The target is a four helix bundle protein.

Target sequence: MKNDNVVQIKSYAFAVRIIKVFKFLSEQKKEFILSKQLLRCGTSIGVNIEKAIGGQSGKDFFAKLTISYKEARETHYWIRLLKDTNYLSVDEADSLLKDVEELL

Starting binder sequence: DEEDTDEDANLLFYYLSNPAVVRKYTPEDTLELYRLAGRYIRGEETDAKKTIAKVREVAKRGE

Predicted structure:
Amino acid sequence: MKNDNVVQIKSYAFAVRIIKVFKFLSEQKKEFILSKQLLRCGTSIGVNIEKAIGGQSGKDFFAKLTISYKEARETHYWIRLLKDTNYLSVDEADSLLKDVEELL
Amino acid sequence: DEEDTDEDANLLFYYLSNPAVVRKYTPEDTLELYRLAGRYIRGEETDAKKTIAKVREVAKRGE
């Protein structure tokens, strides 16, 4: 189902990017631990946005947005670590950080 | 007043999750409204009426 909600669109696109980053880290860099954490939290941003929009009340909506926000902050932390340990190039990490910051 | 808070939360839910309403916003407006709602629920913006007024203003621009 396609719609014009840019938050849904951007969070889905970000999740796709995160999966590609996970594949890169695991296959090219042989990094299997932090990349799994990144995969879980990075894709959970959009999952919780979907849950918020599909919820039944304002209370449910805000509970899921709060979870999404926490996952986005965790994702931001892991990207910074991967940048500072040279698992991700500066350019790629900064691009990912810009994307996740739009979702905060 | 908790009753006002619940009513405000349901208004924000309507304006941010209803496809017929959301499709009228520009992409920039949608992002702005989600950020405002997020700041409100985290306590970074405590004036719910200000937040609701902004949401309604943005919604009018899409009409």

All structures and changes in binding described here are computed predictions, not laboratory measurements.

The first step changes the starting binder's asparagine 10 to glutamine, phenylalanine 13 to glutamate and leucine 16 to glycine, all in helix 1. Predicted binding is weaker, so the start remains the reference, the best design so far and the basis for the next step. In it, binder Asn10 hydrogen-bonds to the backbone of target Gly58, Phe13 lies against target residues Gly55 to Gly58 and Phe61, and Leu16 also meets Phe61. The variant cannot be placed reliably, perhaps because it gives up two hydrophobic side chains.

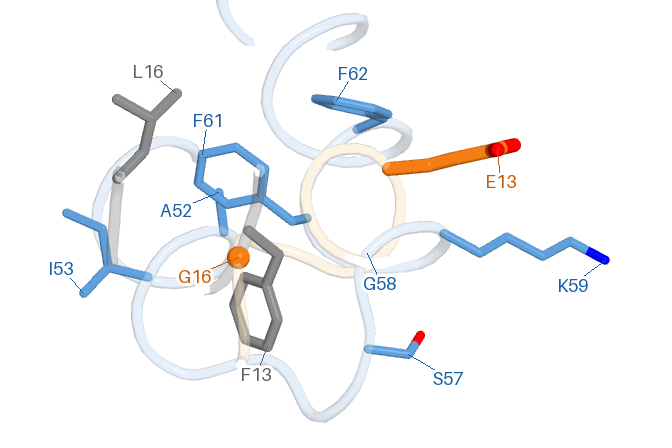
Phenylalanine 13 to glutamate and leucine 16 to glycine, overlaid on the reference pose near target Gly58 and Phe61, with old side chains gray, new ones orange and target residues blue. Throughout, dashed lines are the polar contacts of just the one model drawn; the text goes by what most predictions agree on, which may be fewer bonds.

Changing phenylalanine 13 to threonine, serine 17 to lysine and, in a loop, glutamate 44 to histidine lowers predicted affinity. In the reference, binder Ser17 touches target Ile53, while Glu44 has no lasting partner. The new pose is uncertain, but threonine seems too small to cover the same surface as a phenyl ring.

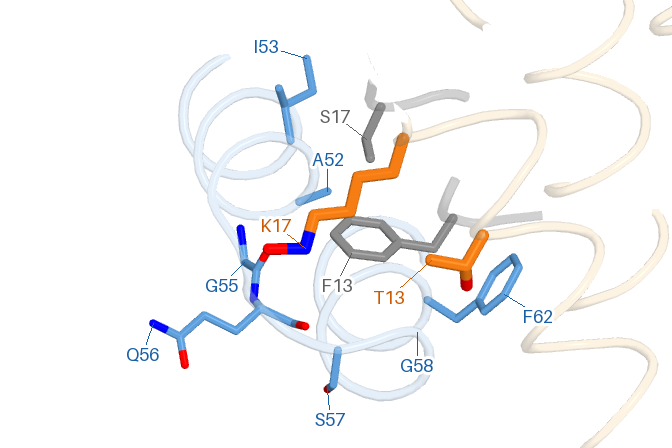
Phenylalanine 13 to threonine and serine 17 to lysine, beside target Ile53 and Gly55 to Gly58.

With alanine 9 to threonine, proline 27 to leucine and tyrosine 40 to isoleucine, the modelled interface deteriorates. Binder Ala9 in helix 1 and Tyr40 in helix 3 originally share target Phe62, and Pro27 meets target Val6. Branched side chains may fit poorly around Phe62, though there is no dependable pose to confirm it.

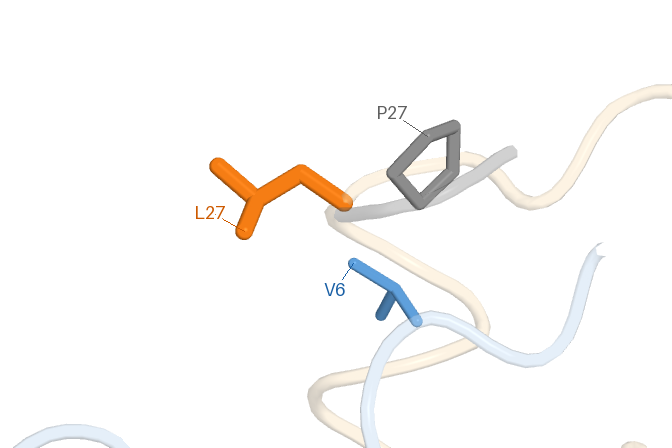
Proline 27 to leucine, overlaid on the reference pose beside target Val6.

The next step takes phenylalanine 13 to threonine, tyrosine 34 to serine and arginine 42 to valine, and predicted binding weakens. In the reference's helix 3, Tyr34 hydrogen-bonds to target Asn5 and rests against Val7, Phe61 and Leu65, while binder Arg42 leans on target Tyr69. Serine keeps a hydroxyl but probably lacks the reach of tyrosine, and the variant's position is unresolved.

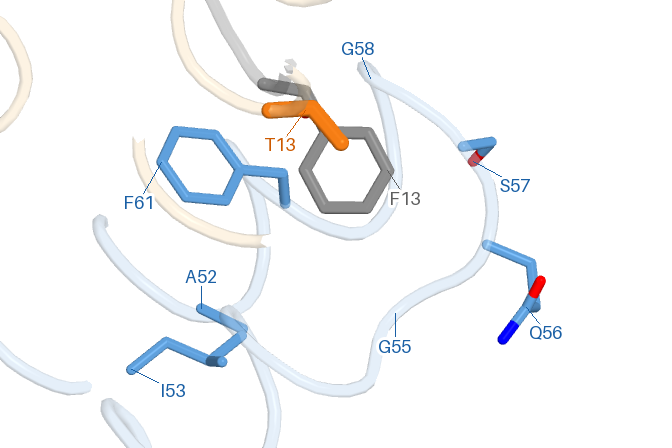
Phenylalanine 13 to threonine, with target Gly55 to Gly58 and Phe61.

Predicted affinity is lower after changing phenylalanine 13 to alanine, valine 22 to isoleucine and alanine 37 to isoleucine. Binder Val22 in helix 2 normally touches target Asn5, and Ala37 only grazes target Phe62. No clear pose emerges, so either the lost ring or the added bulk could be responsible.

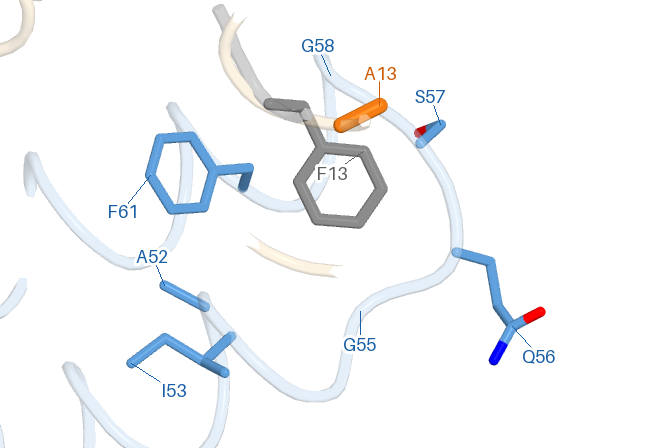
Phenylalanine 13 to alanine, overlaid on the reference pose near target Gly58 and Phe61.

When phenylalanine 13 goes to tyrosine, leucine 16 to alanine and valine 22 to tyrosine, the modelled interface deteriorates. Position 13 stays aromatic, but its new hydroxyl needs room and a polar partner, and alanine at 16 would offer less to target Phe61. Both explanations are tentative, since the new contacts are undefined.

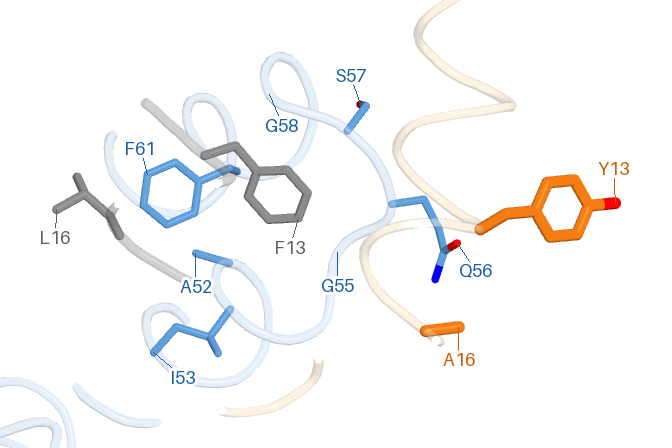
Phenylalanine 13 to tyrosine and leucine 16 to alanine, overlaid on the reference pose near target Ile53 and Phe61.

Asparagine 10 to histidine, phenylalanine 13 to valine and arginine 42 to isoleucine together give weaker predicted binding. The old residues reach target Gly58, Phe61 and Tyr69, whereas the variant has no trustworthy placement. Valine and isoleucine branch close to the backbone, which may suit these helical sites poorly.

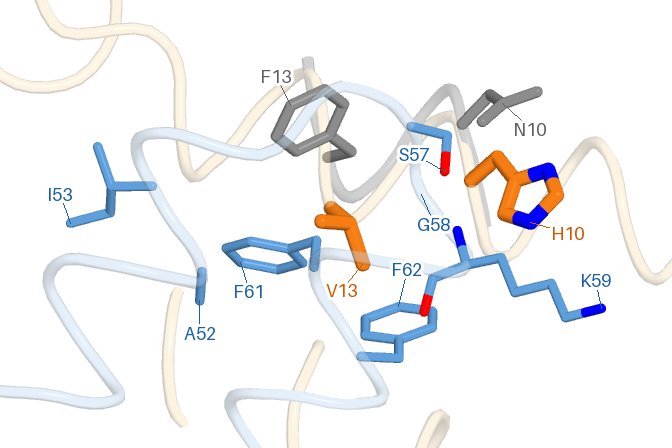
Phenylalanine 13 to valine and asparagine 10 to histidine, overlaid on the reference pose near target Gly58 and Phe61.

Next come phenylalanine 13 to tryptophan, proline 27 to serine and arginine 42 to serine, and predicted affinity falls. The original contacts with target Phe61, Val6 and Tyr69 can no longer be traced with confidence. Tryptophan may be too large for the site that phenylalanine occupies.

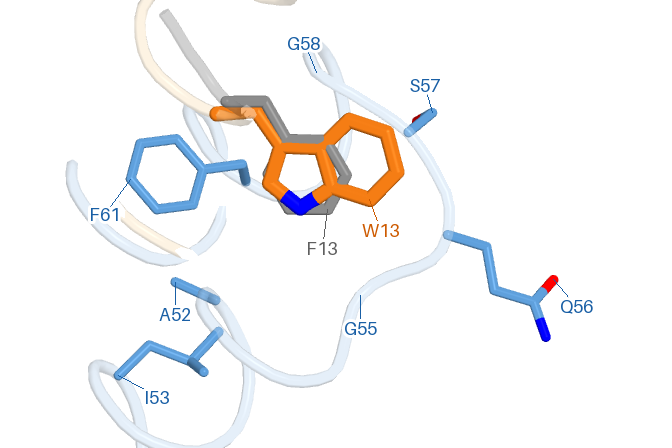
Phenylalanine 13 to tryptophan, beside target Gly55 to Gly58 and Phe61.

After phenylalanine 13 to glutamine, isoleucine 41 to valine and arginine 42 to tyrosine, the modelled interface deteriorates, leaving the start as the reference. There, binder Ile41 sits against target Phe62 and Leu65. The variant's pose is doubtful, and polar glutamine is plausibly a poor substitute for a ring lying against the target's glycine-rich stretch.

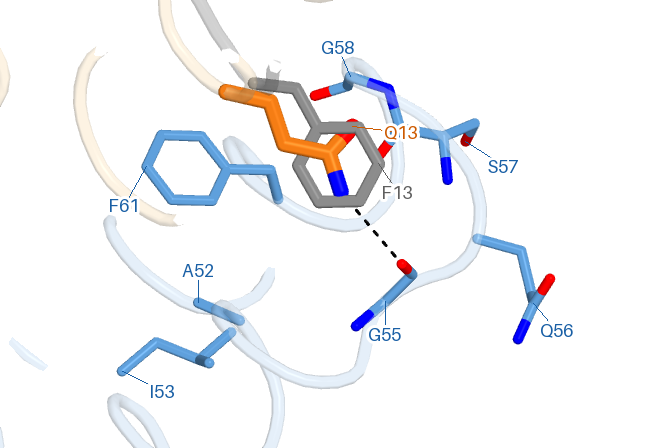
Phenylalanine 13 to glutamine, with target Ile53, Gly58 and Phe61.

A step within helix 3 changes proline 27 to aspartate, glycine 38 to isoleucine and isoleucine 41 to valine. Predicted binding is far stronger, and this variant becomes the reference. Where binder Gly38 had no stable contact, Ile38 reaches target Leu65, Tyr69 and Leu104. Asp27 still meets target Val6, and Val41 adds target Thr66 and Tyr69 to Phe62 and Leu65.

Elsewhere, binder Tyr34 leaves target Asn5, Phe61 and Leu65 to rest on Leu103 and hydrogen-bond to its backbone, while the backbone of binder Leu16 bonds to Asn5. Filling a hydrophobic gap at position 38, while removing a helix-weakening glycine, is an appealing explanation, but no replacement is tested alone.

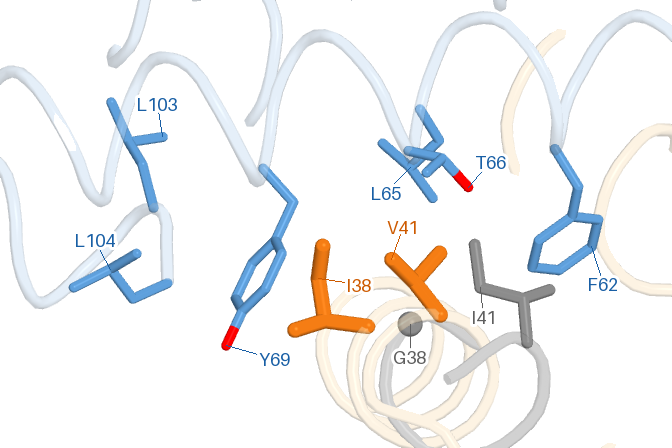
Isoleucine 41 to valine and glycine 38 to isoleucine, with target Leu65, Tyr69 and Leu104.

On this reference, aspartate 6 to asparagine, phenylalanine 13 to valine and aspartate 27 to leucine make predicted affinity much lower. Binder Asp6 had no regular partner and Asp27 touched only target Val6, whereas Phe13 covered a broad patch. The variant has no settled pose, suggesting that the ring still matters with Ile38 present.

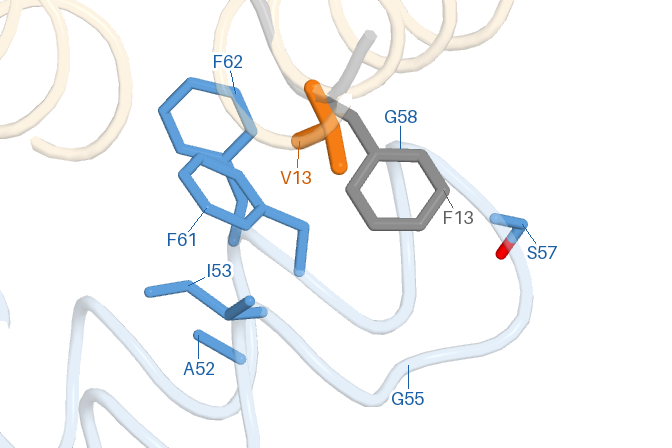
Phenylalanine 13 to valine, overlaid on the reference pose near target Gly58 and Phe61.

With aspartate 6 to alanine, tyrosine 40 to threonine and valine 41 to isoleucine, the modelled interface improves, and all three are carried forward. Binder position 6 still lacks a steady contact, Thr40 keeps target Phe62, and Ile41 has the same partners as valine. Isoleucine may fill the space better, but the contacts do not explain the gain.

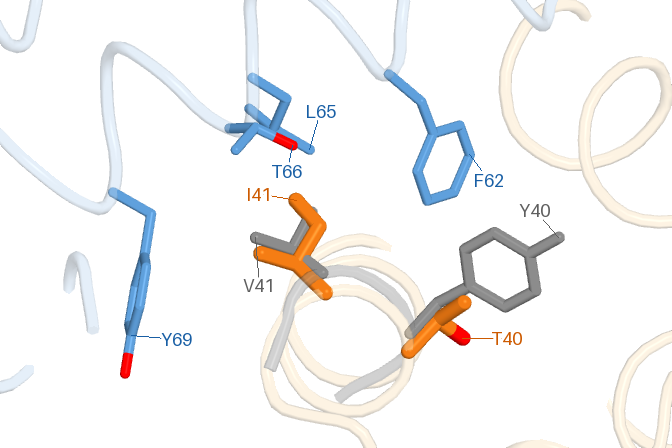
Valine 41 to isoleucine and tyrosine 40 to threonine, with target Phe62, Leu65, Thr66 and Tyr69.

Taking threonine 40 to tyrosine, isoleucine 41 to valine and arginine 42 to serine makes predicted binding far weaker, so the reference stands. These positions had covered target Phe62, Leu65, Thr66 and Tyr69, and the binder now cannot be positioned reliably. Since Tyr40 and Val41 coexisted in an earlier reference, suspicion falls on Ser42, although that design also differed at position 6.

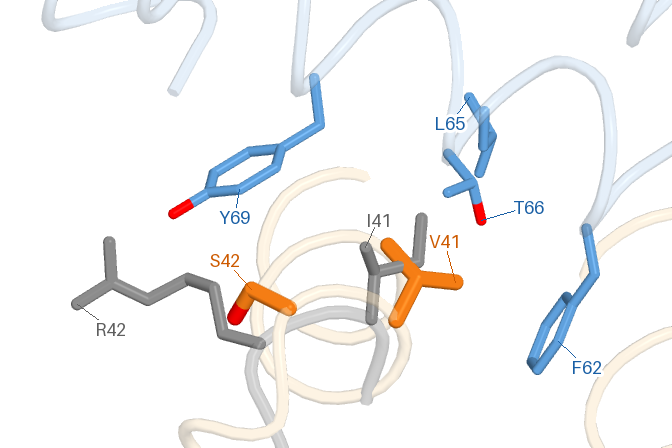
Isoleucine 41 to valine and arginine 42 to serine, near target Phe62 and Tyr69.

Leucine 31 to methionine, isoleucine 38 to methionine and isoleucine 41 to valine lower predicted affinity sharply and are not kept. Yet all three positions retain their partners, and binder Met31 adds target Val7 to Val6 and Lys10. Binder Tyr34 also gains target Ile49, and Arg42 hydrogen-bonds to the backbone of target Leu104. The contacts leave the loss unexplained, though flexible methionines and a smaller valine might fit less snugly.

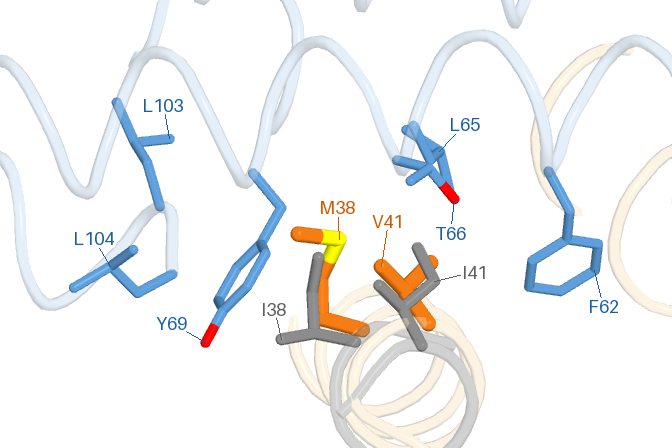
Isoleucine 41 to valine and isoleucine 38 to methionine, with target Leu65, Tyr69 and Leu104.

The following step changes alanine 6 to aspartate, aspartate 8 to leucine and threonine 40 to tyrosine. Predicted binding is stronger, making this the reference. In helix 1, binder Leu8 reaches target Phe62, which Asp8 did not, and Asp6 just brushes target Lys59. Tyr40 stays on Phe62, while binder Ala37, Ile38 and Ile41 lose target Phe62, Leu65 and Tyr69, respectively. Extra hydrophobic cover from leucine may outweigh those losses.

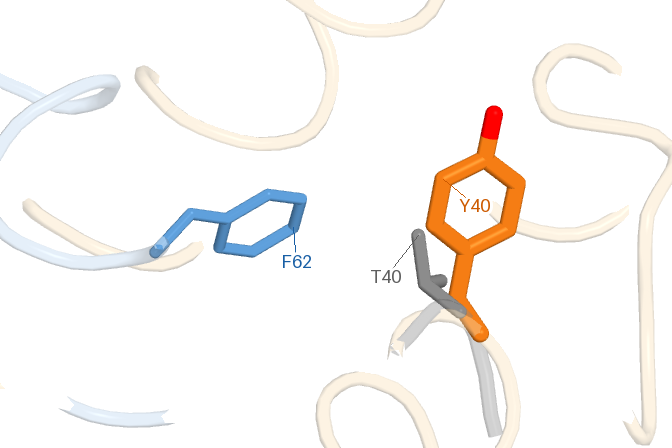
Threonine 40 to tyrosine, beside target Phe62.

Arginine 23 to lysine, aspartate 27 to serine and arginine 42 to alanine leave predicted affinity essentially unchanged, and the reference is retained. Binder position 23 in helix 2 has no consistent contact either way, Ser27 still meets target Val6, and Ala42 still meets target Tyr69. The charges at 27 and 42 therefore seem dispensable here.

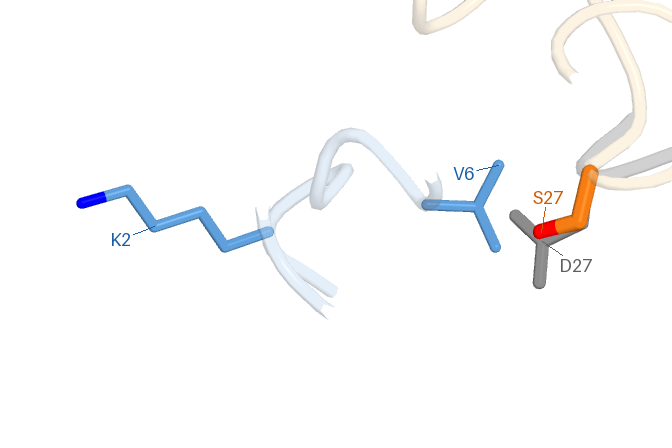
Aspartate 27 to serine, with target Lys2 and Val6.

The best design overall is the reference carrying Leu8, with far stronger predicted binding than the start. Its net replacements are aspartate 8 to leucine, proline 27 to aspartate and glycine 38 to isoleucine.

Final binder sequence: DEEDTDELANLLFYYLSNPAVVRKYTDEDTLELYRLAIRYIRGEETDAKKTIAKVREVAKRGE

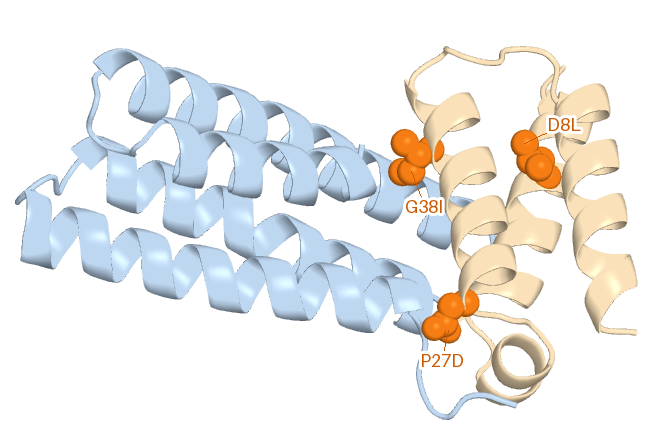
The whole final complex, with the target pale blue, the binder pale orange and side chains that differ from the start as orange spheres.

Against this target, the predictions favor a largely hydrophobic face built from binder helices 1 and 3. In helix 1, that means phenylalanine at 13 against target Gly55 to Gly58 and Phe61, supported by leucine at 16 and a hydrogen-bonding asparagine at 10. Binder Leu8, Ala9, Leu12, Tyr40 and Ile41 surround target Phe62, although threonine is tolerated at 40. In helix 3, the predictions favor isoleucine at 38 against target Tyr69 and Leu104, tyrosine at 34 to bond with the backbone of target Leu103, and leucine at 31 against target Val6 and Lys10. Binder position 27 accepts aspartate or serine, and 42 arginine or alanine.

The predictions argue against replacing binder Phe13, since every variant that does so fares worse, though always alongside other replacements. They also disfavor the combinations with glycine at 38, serine at 42, or methionines at both 31 and 38. Valine at 41 appears in both gains and losses, so isoleucine looks the safer choice.